Fitting an antibody to a DUF2314 protein from Acinetobacter

An acidic surface is costly to bury, because each carboxylate that gives up water needs another polar partner. The site considered here, on a DUF2314 domain-containing protein from Acinetobacter, sets such groups beside small nonpolar patches, and an antibody Fv must accommodate both.

The target sequence is MYSLLDCIAQNNEHPTTFHIPDAEDIAQLKVGDFAKIVFLYDETVHTPHGVPVNSERMWIKITEINNSEFKGELDNEPNNKKLSLGMDIKFETKHICNVNFN

The starting Fv is VH: EVQLVESGGGLVQPGGSLRLSCAASGFDLDDHRASWVRQAPGKGLEWVATIPKDSTGAYYLDSVKGRFTISRDSSKNTLYLQMNSLRAEDTAVYYCAPRNGGGRDYWGQGTLVTVSS VL: DIQMTQSPSSLSASVGDRVTITCKASQNINFFRAWYQQKPGKAPKTLIYLTEYRATGVPSRFSGSGSGTDFTLTISSLQPEDFATYFCLQLKNGVKTFGQGTKVEIK

This is the structural model for those sequences.
């Protein structure tokens, strides 16, 4: 199982070390752009090099925007076997830690 | 520590020009969109202009378009508003407002522009 | 061009009252909706951004909501320091529009 980090809350608690995009940049995301999301894992997952991780920051290619709710496709190969490249992911504005405009 | 120092306001006759400056420290202006917001005495807030991060294109309030130019100088970490053909209705306190509309936007102290004959 | 109608333009209230201020856009807007507090002689201070999120240090009695053309700021229990003027802000196509302001005065 996984959840998504509330990046706004994390930035509020750690404003100098955990950065989020400016609100104006989030507001300009369109279908086909990318949003970076922090996946939080209930169980420790190991990288190919054996490093234990409890989270991964991964890119989502946006496929749908409805108000503050987003859908997209996972664009990184995850270390968590319960996730897969191209998997549909739902997220909200608060979950976005980075943006990439195409 | 973030600081914004606005300057360049003052009294000017109608048809005159002023250049407002906003020197920023504690963050890099090039990383963010930046706006000018004005407030006429006893009135509400009015957005004036926004410059994108890469300084390609800018957005303006319709009533100032063609008269005002927003710009920045990366080497001085400074935002500018060039105001030409000033009118009495441009009289206001002008705020430098990087990241305007965000949860940690910044606001300067404001600089007063008075356009009066 | 978007017209913003903020209501009411002023109100009188007592400490402890629930206060609601509304902004209405002439067209649908996205989630970029913000609320500002301004006290006399001071620069504005952000309360709410992205429709519903409190800026750092803003008390939990302030909340924001909205969709489509309408959005609101609510103060659940008005405090003495909350007597101020409030402005909404929206963005569409690179153009920002503030509401006209709501002055909240002590009754």
């Amino acid at each position: 199982m996984y959840s998504l980090l509330d990046c706004i809350a994390q930035n509020n608690e750690h404003p100098t070390t955990f950065h989020i995009p400016d609100a104006e940049d989030i507001a300009q995301l369109k279908v086909g752009d990318f949003a970076k999301i922090v996946f939080l894992y209930d169980e420790t997952v190991h990288t190919p090099h054996g490093v234990p991780v409890n989270s991964e920051r991964m890119w989502i290619k946006i496929t749908e925007i409805n108000n503050s709710e987003f859908k997209g496709e996972l664009d990184n190969e995850p270390n968590n076997k319960k996730l897969s490249l191209g998997m549909d992911i739902k997220f909200e504005t608060k979950h976005i830690c980075n943006v990439n405009f195409n | 520590e973030v600081q914004l120092v606005e300057s360049g306001g003052g009294l000017v006759q109608p048809g005159g020009s002023l250049r407002l400056s906003c020197a920023a420290s504690g963050f890099d202006l090039d990383d963010h969109r930046a706006s000018w917001v004005r407030q006429a005495p006893g009135k509400g807030l009015e957005w004036v202009a926004t410059i994108p991060k890469d300084s390609t294109g800018a957005y303006y309030l319709d009533s100032v378009k063609g008269r005002f130019t927003i710009s920045r100088d990366s080497s001085k970490n400074t935002l500018y508003l060039q105001m030409n053909s000033l009118r009495a209705e441009d009289t206001a306190v002008y705020y430098c407002a990087p990241r305007n509309g965000g949860g940690r936007d910044y606001w300067g102290q404001g600089t007063l522009v008075t356009v009066s004959s | 061009d978007i017209q913003m109608t903020q209501s009411p333009s002023s109100l009188s209230a007592s400490v402890g009252d629930r206060v609601t201020i509304t902004c209405k856009a002439s067209q649908n807007i996205n989630f970029f909706r913000a609320w500002y507090q301004q006290k006399p002689g001071k620069a504005p201070k952000t309360l709410i951004y992205l429709t519903e999120y409190r800026a750092t240090g803003v008390p939990s009695r302030f909340s924001g909501s909205g969709s489509g053309t309408d959005f609101t700021l609510t103060i659940s229990s008005l405090q003495p320091e909350d007597f101020a003027t409030y402005f909404c802000l929206q963005l569409k196509n690179g153009v920002k529009t503030f509401g006209q302001g709501t002055k909240v005065e002590i009754k």

Residues are numbered sequentially along each chain, not by an antibody convention. All structures and binding changes are computed predictions, and none is measured.

Target Asp22 lies in a loop just before a short helix that carries Glu24 and Asp25. In the starting model, heavy-chain His32, Arg33, Lys53 and Arg99 and light-chain Lys96 meet these acids. Light-chain aromatic rings cover target Ala23, Ile26 and Ala27 and reach a neighboring helix at Ile8.

The first step puts leucine in place of light-chain Phe32 and arginine in place of light-chain Tyr53. The pair leaves a much weaker predicted binder. Phe32 lay against target Ala23, Glu24 and Ala27, and Tyr53 against Ile8 and Lys94. Arginine could repel that lysine, but the variant cannot be placed reliably on the target, so the cause remains open.

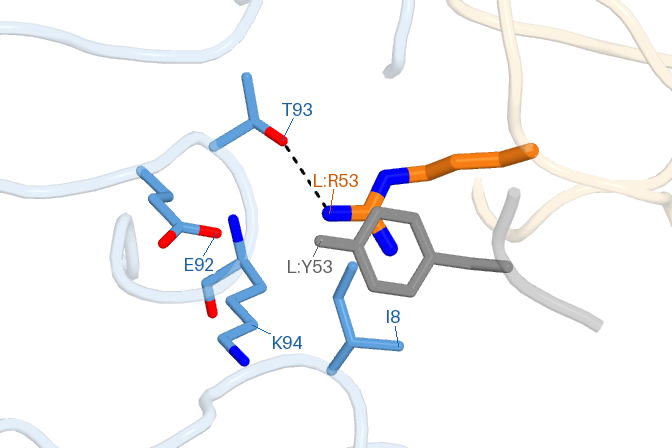
Arginine in place of light-chain Tyr53, near target Ile8, Thr93 and Lys94, with the old side chain gray, the new one orange and the target blue. The close-ups each come from a single predicted structure, whose polar contacts are dashed; a bond that most other predictions lack is treated as absent in the text.

The next step tries isoleucine in place of heavy-chain Asn100 and methionine in place of light-chain Lys96. Per the model, these edits probably impair recognition severely. Position 100 only grazes the target with either residue, whereas Lys96 formed a salt bridge to target Glu24 that uncharged methionine cannot make. Heavy-chain Arg99 also loses its bridge to target Asp22. Lost charge pairing is a plausible cause, though neither edit is tested alone.

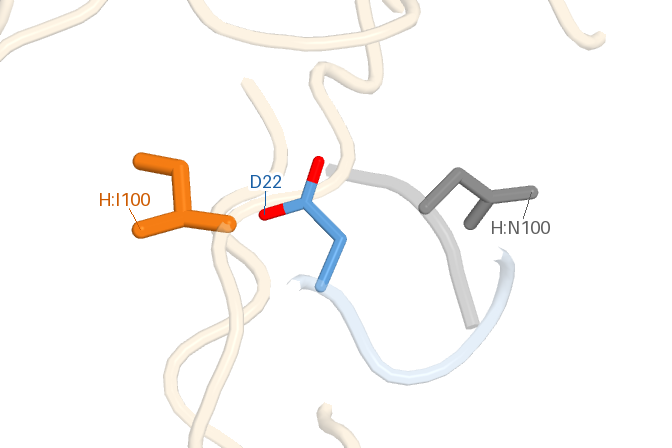
Isoleucine in place of heavy-chain Asn100, near target Asp22, with the old binder laid onto the new pose.

With isoleucine in place of both heavy-chain Lys53 and light-chain Leu91, predicted binding suffers badly. Lys53 paired with target Asp25, while Leu91 only brushed Glu24 and Ala27. Removing a charge partner may be the greater cost, but no dependable pose emerges to show it.

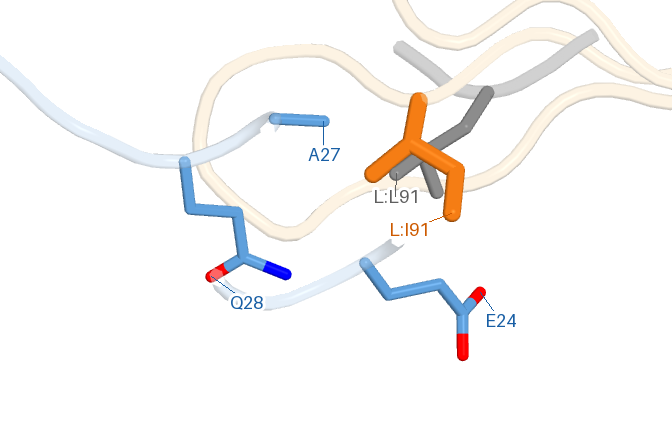
Isoleucine in place of light-chain Leu91, near target Glu24, Ala27 and Gln28.

If tyrosine is engineered in place of heavy-chain Arg33, and valine in place of light-chain Phe31, the target is predicted to find the Fv a tighter partner. Arg33 rested on target Glu24 and formed a salt bridge to Asp25. Tyr33 lies along all three acids, hydrogen bonds to Asp25 and Gln28, and bonds to Asp22 through the backbone. Val31 keeps target Ala27, Asn67 and Ser68 but gives up Ile26, Phe70 and Thr93. A ring with a hydroxyl may suit the acids by both covering them and donating a hydrogen bond, although the credit belongs to the pair. Both edits are carried forward.

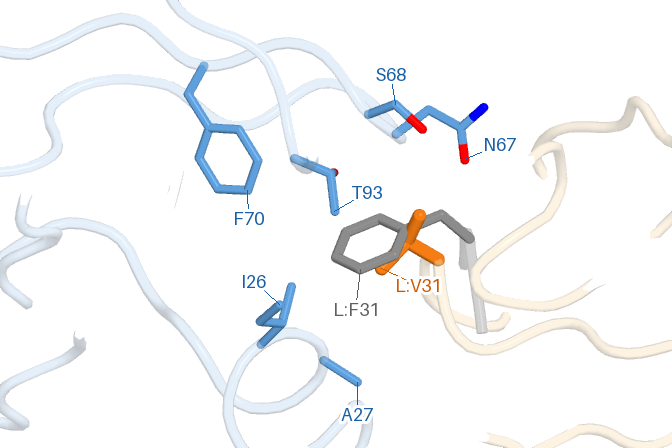
Valine in place of light-chain Phe31, with target Ile26, Ala27, Asn67, Ser68, Phe70 and Thr93.

With lysine in place of heavy-chain Arg99, histidine in place of heavy-chain Arg104 and serine in place of light-chain Thr51, the modelled hold loosens sharply against the best design so far. Lys99 still touches target Asp22, but the salt bridge moves from there to Glu24. The other two positions lose faint contacts, Arg104 around target Asn11 and Thr51 at Asn67. Even a set of fairly conservative edits can rearrange an interface.

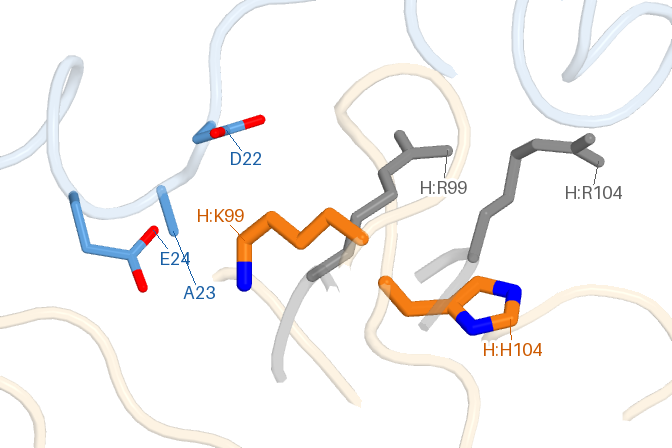
Lysine in place of heavy-chain Arg99 and histidine in place of heavy-chain Arg104, near target Asp22, Ala23 and Glu24, with the old binder laid onto the new pose.

Under serine in place of heavy-chain Gly103, predicted affinity goes down steeply. The glycine, in CDR-H3, made no lasting contact. Serine just reaches target Ala23, and heavy-chain Arg99 loses its salt bridge to Asp22. Glycine allows backbone shapes that other residues resist, so the edit may act by reshaping the loop.

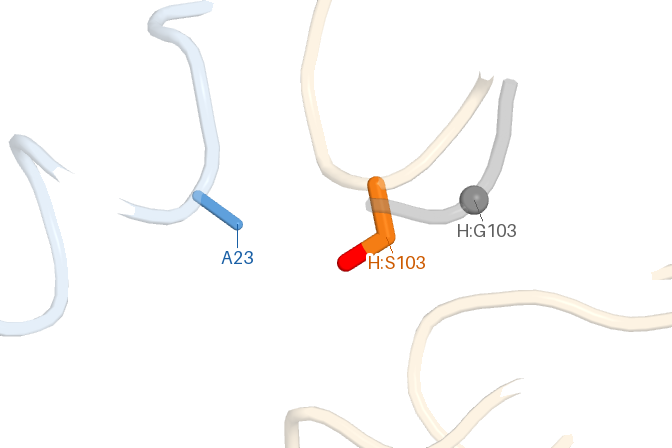
Serine in place of heavy-chain Gly103, near target Ala23.

Isoleucine in place of light-chain Asn30, with methionine in place of light-chain Tyr49, leaves a far weaker binder in the model. Asn30 hydrogen bonded to the backbone of target Ala27, which an isoleucine side chain cannot do, and Ile30 merely skims Asn67. Met49 loses the contact that the framework tyrosine made with target Ile8. Either loss could matter, and the bridge from heavy-chain Arg99 disappears too.

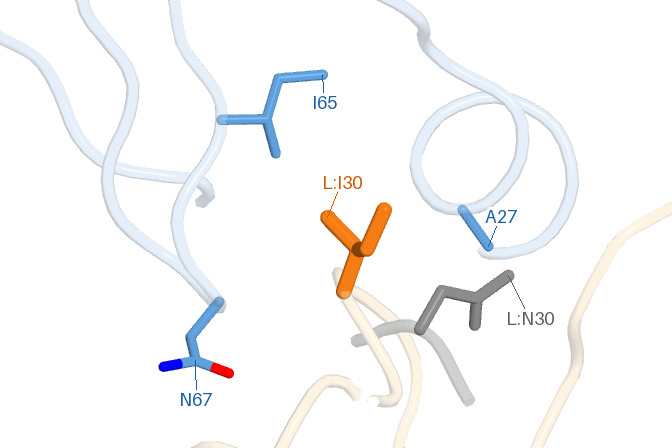
Isoleucine in place of light-chain Asn30, with target Ala27, Ile65 and Asn67.

Glutamine in place of heavy-chain Asn100 and asparagine in place of light-chain Leu91 probably impair recognition greatly, according to the model. Gln100 loses a marginal contact with target Glu24, and Asn91 only grazes that residue where leucine now rests against it. Heavy-chain Arg99 again loses its bridge to target Asp22. These modest changes do not fully explain so large a drop.

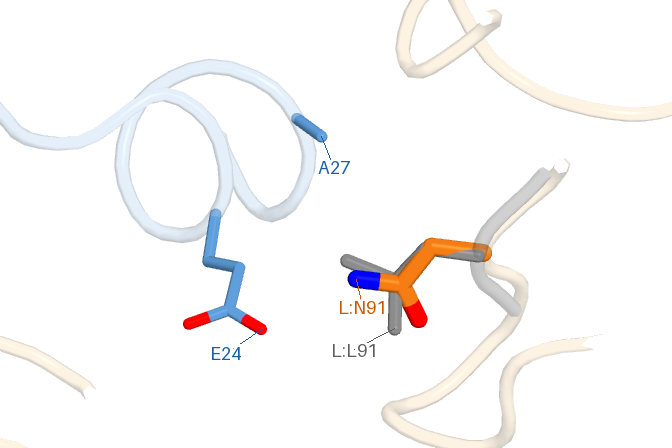
Asparagine in place of light-chain Leu91, near target Glu24 and Ala27.

Valine in place of light-chain Phe32, made alone, is predicted to hurt binding badly. The ring covered target Ala23, Glu24 and Ala27, and valine makes no stable contact. The pose shifts, bringing light-chain Arg33 into a salt bridge with target Glu24 and drawing heavy-chain His32 and Arg99 out of their contacts with Asp22. In this setting, the ring apparently helps seat the helix.

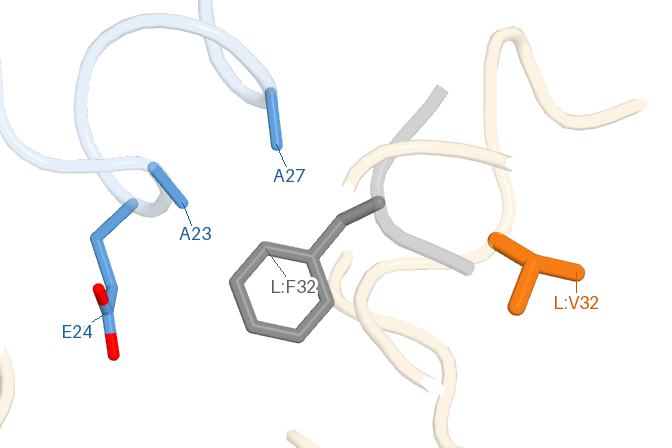
Valine in place of light-chain Phe32, with target Ala23, Glu24 and Ala27.

If histidine goes in place of heavy-chain Arg99 and isoleucine in place of light-chain Asn30, the target is expected to find a much looser partner. Shorter and mostly uncharged, histidine trades the bridge to target Asp22 for glancing contacts. Ile30 again forfeits the bond to the backbone of target Ala27, and light-chain Phe32 slips off that residue. The two edits' effects cannot be separated.

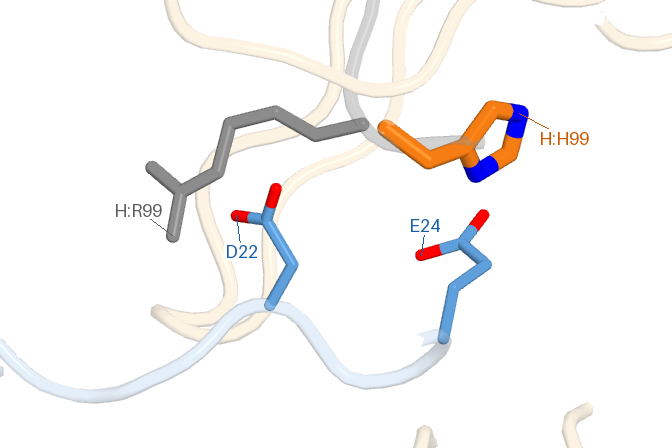
Histidine in place of heavy-chain Arg99, near target Asp22 and Glu24.

With serine in place of heavy-chain Arg99, the predicted hold tightens. The salt bridge goes, but serine sits against target Asp22 and hydrogen bonds to Glu24, while heavy-chain Gly101 gains a backbone hydrogen bond to Asp22. A small residue may let the loop approach the acids more closely than arginine, lysine or histidine allows. Loss of the bridge alone therefore seems insufficient to explain the earlier declines. Ser99 joins the best design so far.

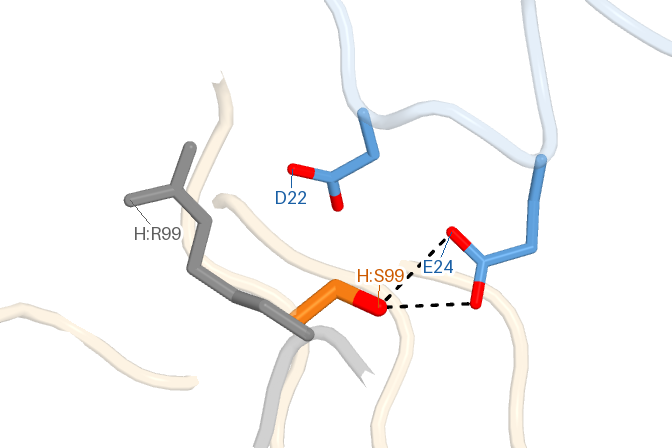
Serine in place of heavy-chain Arg99, with target Asp22 and Glu24.

Under serine in place of heavy-chain Gly103 and phenylalanine in place of light-chain Tyr53, predicted affinity holds about steady. Ser103 brushes target Asn11 and Asn12. Phe53 keeps target Ile8 and Lys94 but loses Thr93, which suggests that the ring matters more than its hydroxyl. Neither edit is kept.

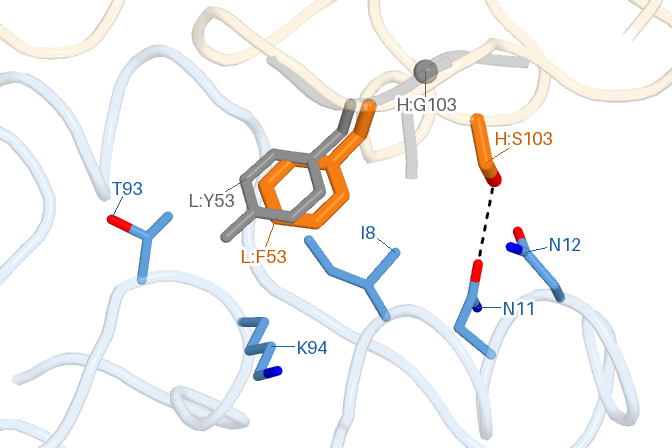
Phenylalanine in place of light-chain Tyr53 and serine in place of heavy-chain Gly103, with target Ile8, Asn11, Asn12, Thr93 and Lys94.

Serine in place of heavy-chain Gly103, arginine in place of light-chain Asn30 and tyrosine in place of light-chain Lys92 together leave a much weaker predicted binder. Ser103 gains a hydrogen bond to target Asn12, and position 92 makes no stable contact with either residue. Asn30 rested on target Ala27, whereas Arg30 bonds to the backbone of Leu29 and brings its positive charge close to target Lys30. That repulsion may contribute.

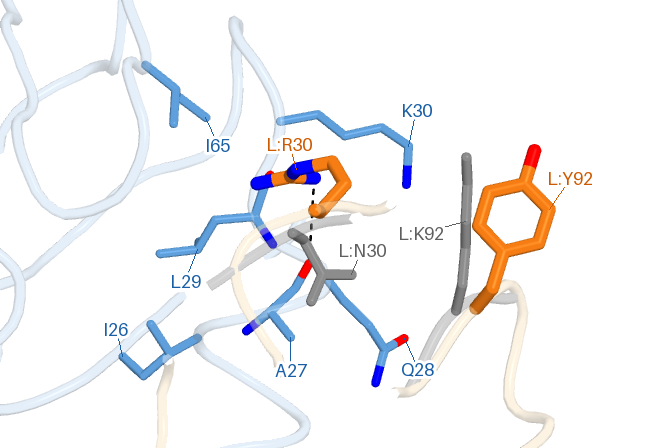
Arginine in place of light-chain Asn30 and tyrosine in place of light-chain Lys92, near target Ala27, Leu29, Lys30 and Ile65.

Per the model, serine in place of heavy-chain Gly103, tried alone alongside Ser99, probably impairs recognition. Serine gains a hydrogen bond to target Asn11, but heavy-chain Arg104 loses its own, so one partner simply replaces another. A cost in loop shape remains plausible, and light-chain Phe53 may have offset it in the earlier pairing.

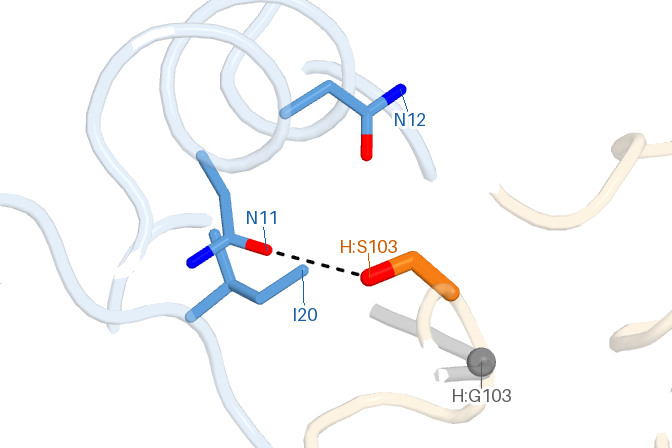
Serine in place of heavy-chain Gly103, with target Asn11, Asn12 and Ile20.

The combination of asparagine in place of heavy-chain Asp31, isoleucine in place of light-chain Phe32 and alanine in place of light-chain Leu91 is predicted to help binding. Asn31, like the aspartate, only grazes target Asp22, but removes a negative charge near it. Ile32 gives up the ring's contacts, and Ala91 leaves target Glu24 to brush Ala27 and Gln28. Light-chain Arg33 now rests on target Ala23, and light-chain Asn30 reaches Ile65 and Asn67, though some hydrogen bonds to Gln28 and Asn67 are lost. Shrinking positions 32 and 91 together may allow a fit that shrinking 32 alone does not, but no edit is isolated. All three are kept.

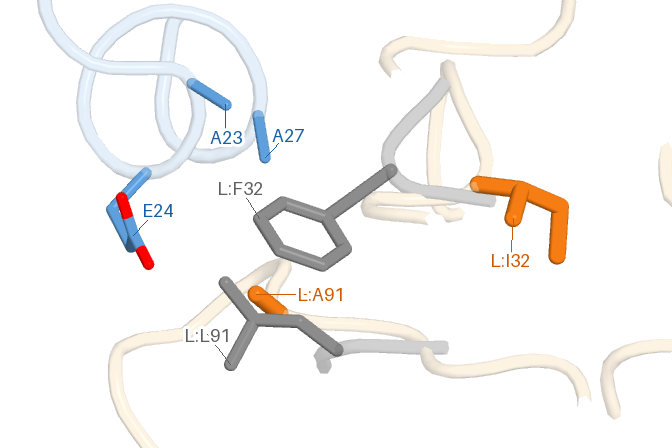
Isoleucine in place of light-chain Phe32 and alanine in place of light-chain Leu91, with target Ala23, Glu24 and Ala27.

This design is the best overall, with a confidently modelled interface and far better predicted binding than the start. It carries heavy-chain Asn31, Tyr33 and Ser99 and light-chain Val31, Ile32 and Ala91.

Its sequence is VH: EVQLVESGGGLVQPGGSLRLSCAASGFDLDNHYASWVRQAPGKGLEWVATIPKDSTGAYYLDSVKGRFTISRDSSKNTLYLQMNSLRAEDTAVYYCAPSNGGGRDYWGQGTLVTVSS VL: DIQMTQSPSSLSASVGDRVTITCKASQNINVIRAWYQQKPGKAPKTLIYLTEYRATGVPSRFSGSGSGTDFTLTISSLQPEDFATYFCLQAKNGVKTFGQGTKVEIK

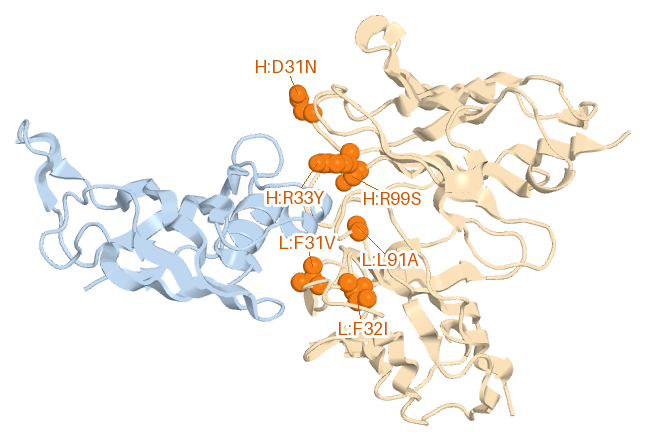
The final complex, with the target pale blue, the binder pale orange and side chains that differ from the start as orange spheres.

The predictions favor meeting the target's acids with a mixture of hydrogen bond donors and positive charges. Heavy-chain His32 and Tyr33 serve Asp22, heavy-chain Tyr33 and Lys53 serve Asp25, and light-chain Arg33 and Lys96 pair with Glu24. In CDR-H3 they favor small, polar serine at 99 and glycine at 103, with Arg104 bonding to target Asn11.

On the light chain they favor an aromatic ring at 53 against target Ile8 and Lys94, compact nonpolar residues at 31 and 50 along the short helix, and a neutral amide at 30. The things to avoid, on evidence drawn mostly from combined edits, are nonpolar replacements for the lysines that pair with the acids, positive charge near target Lys30 or Lys94, and shrinking light-chain Phe32 without accompanying changes.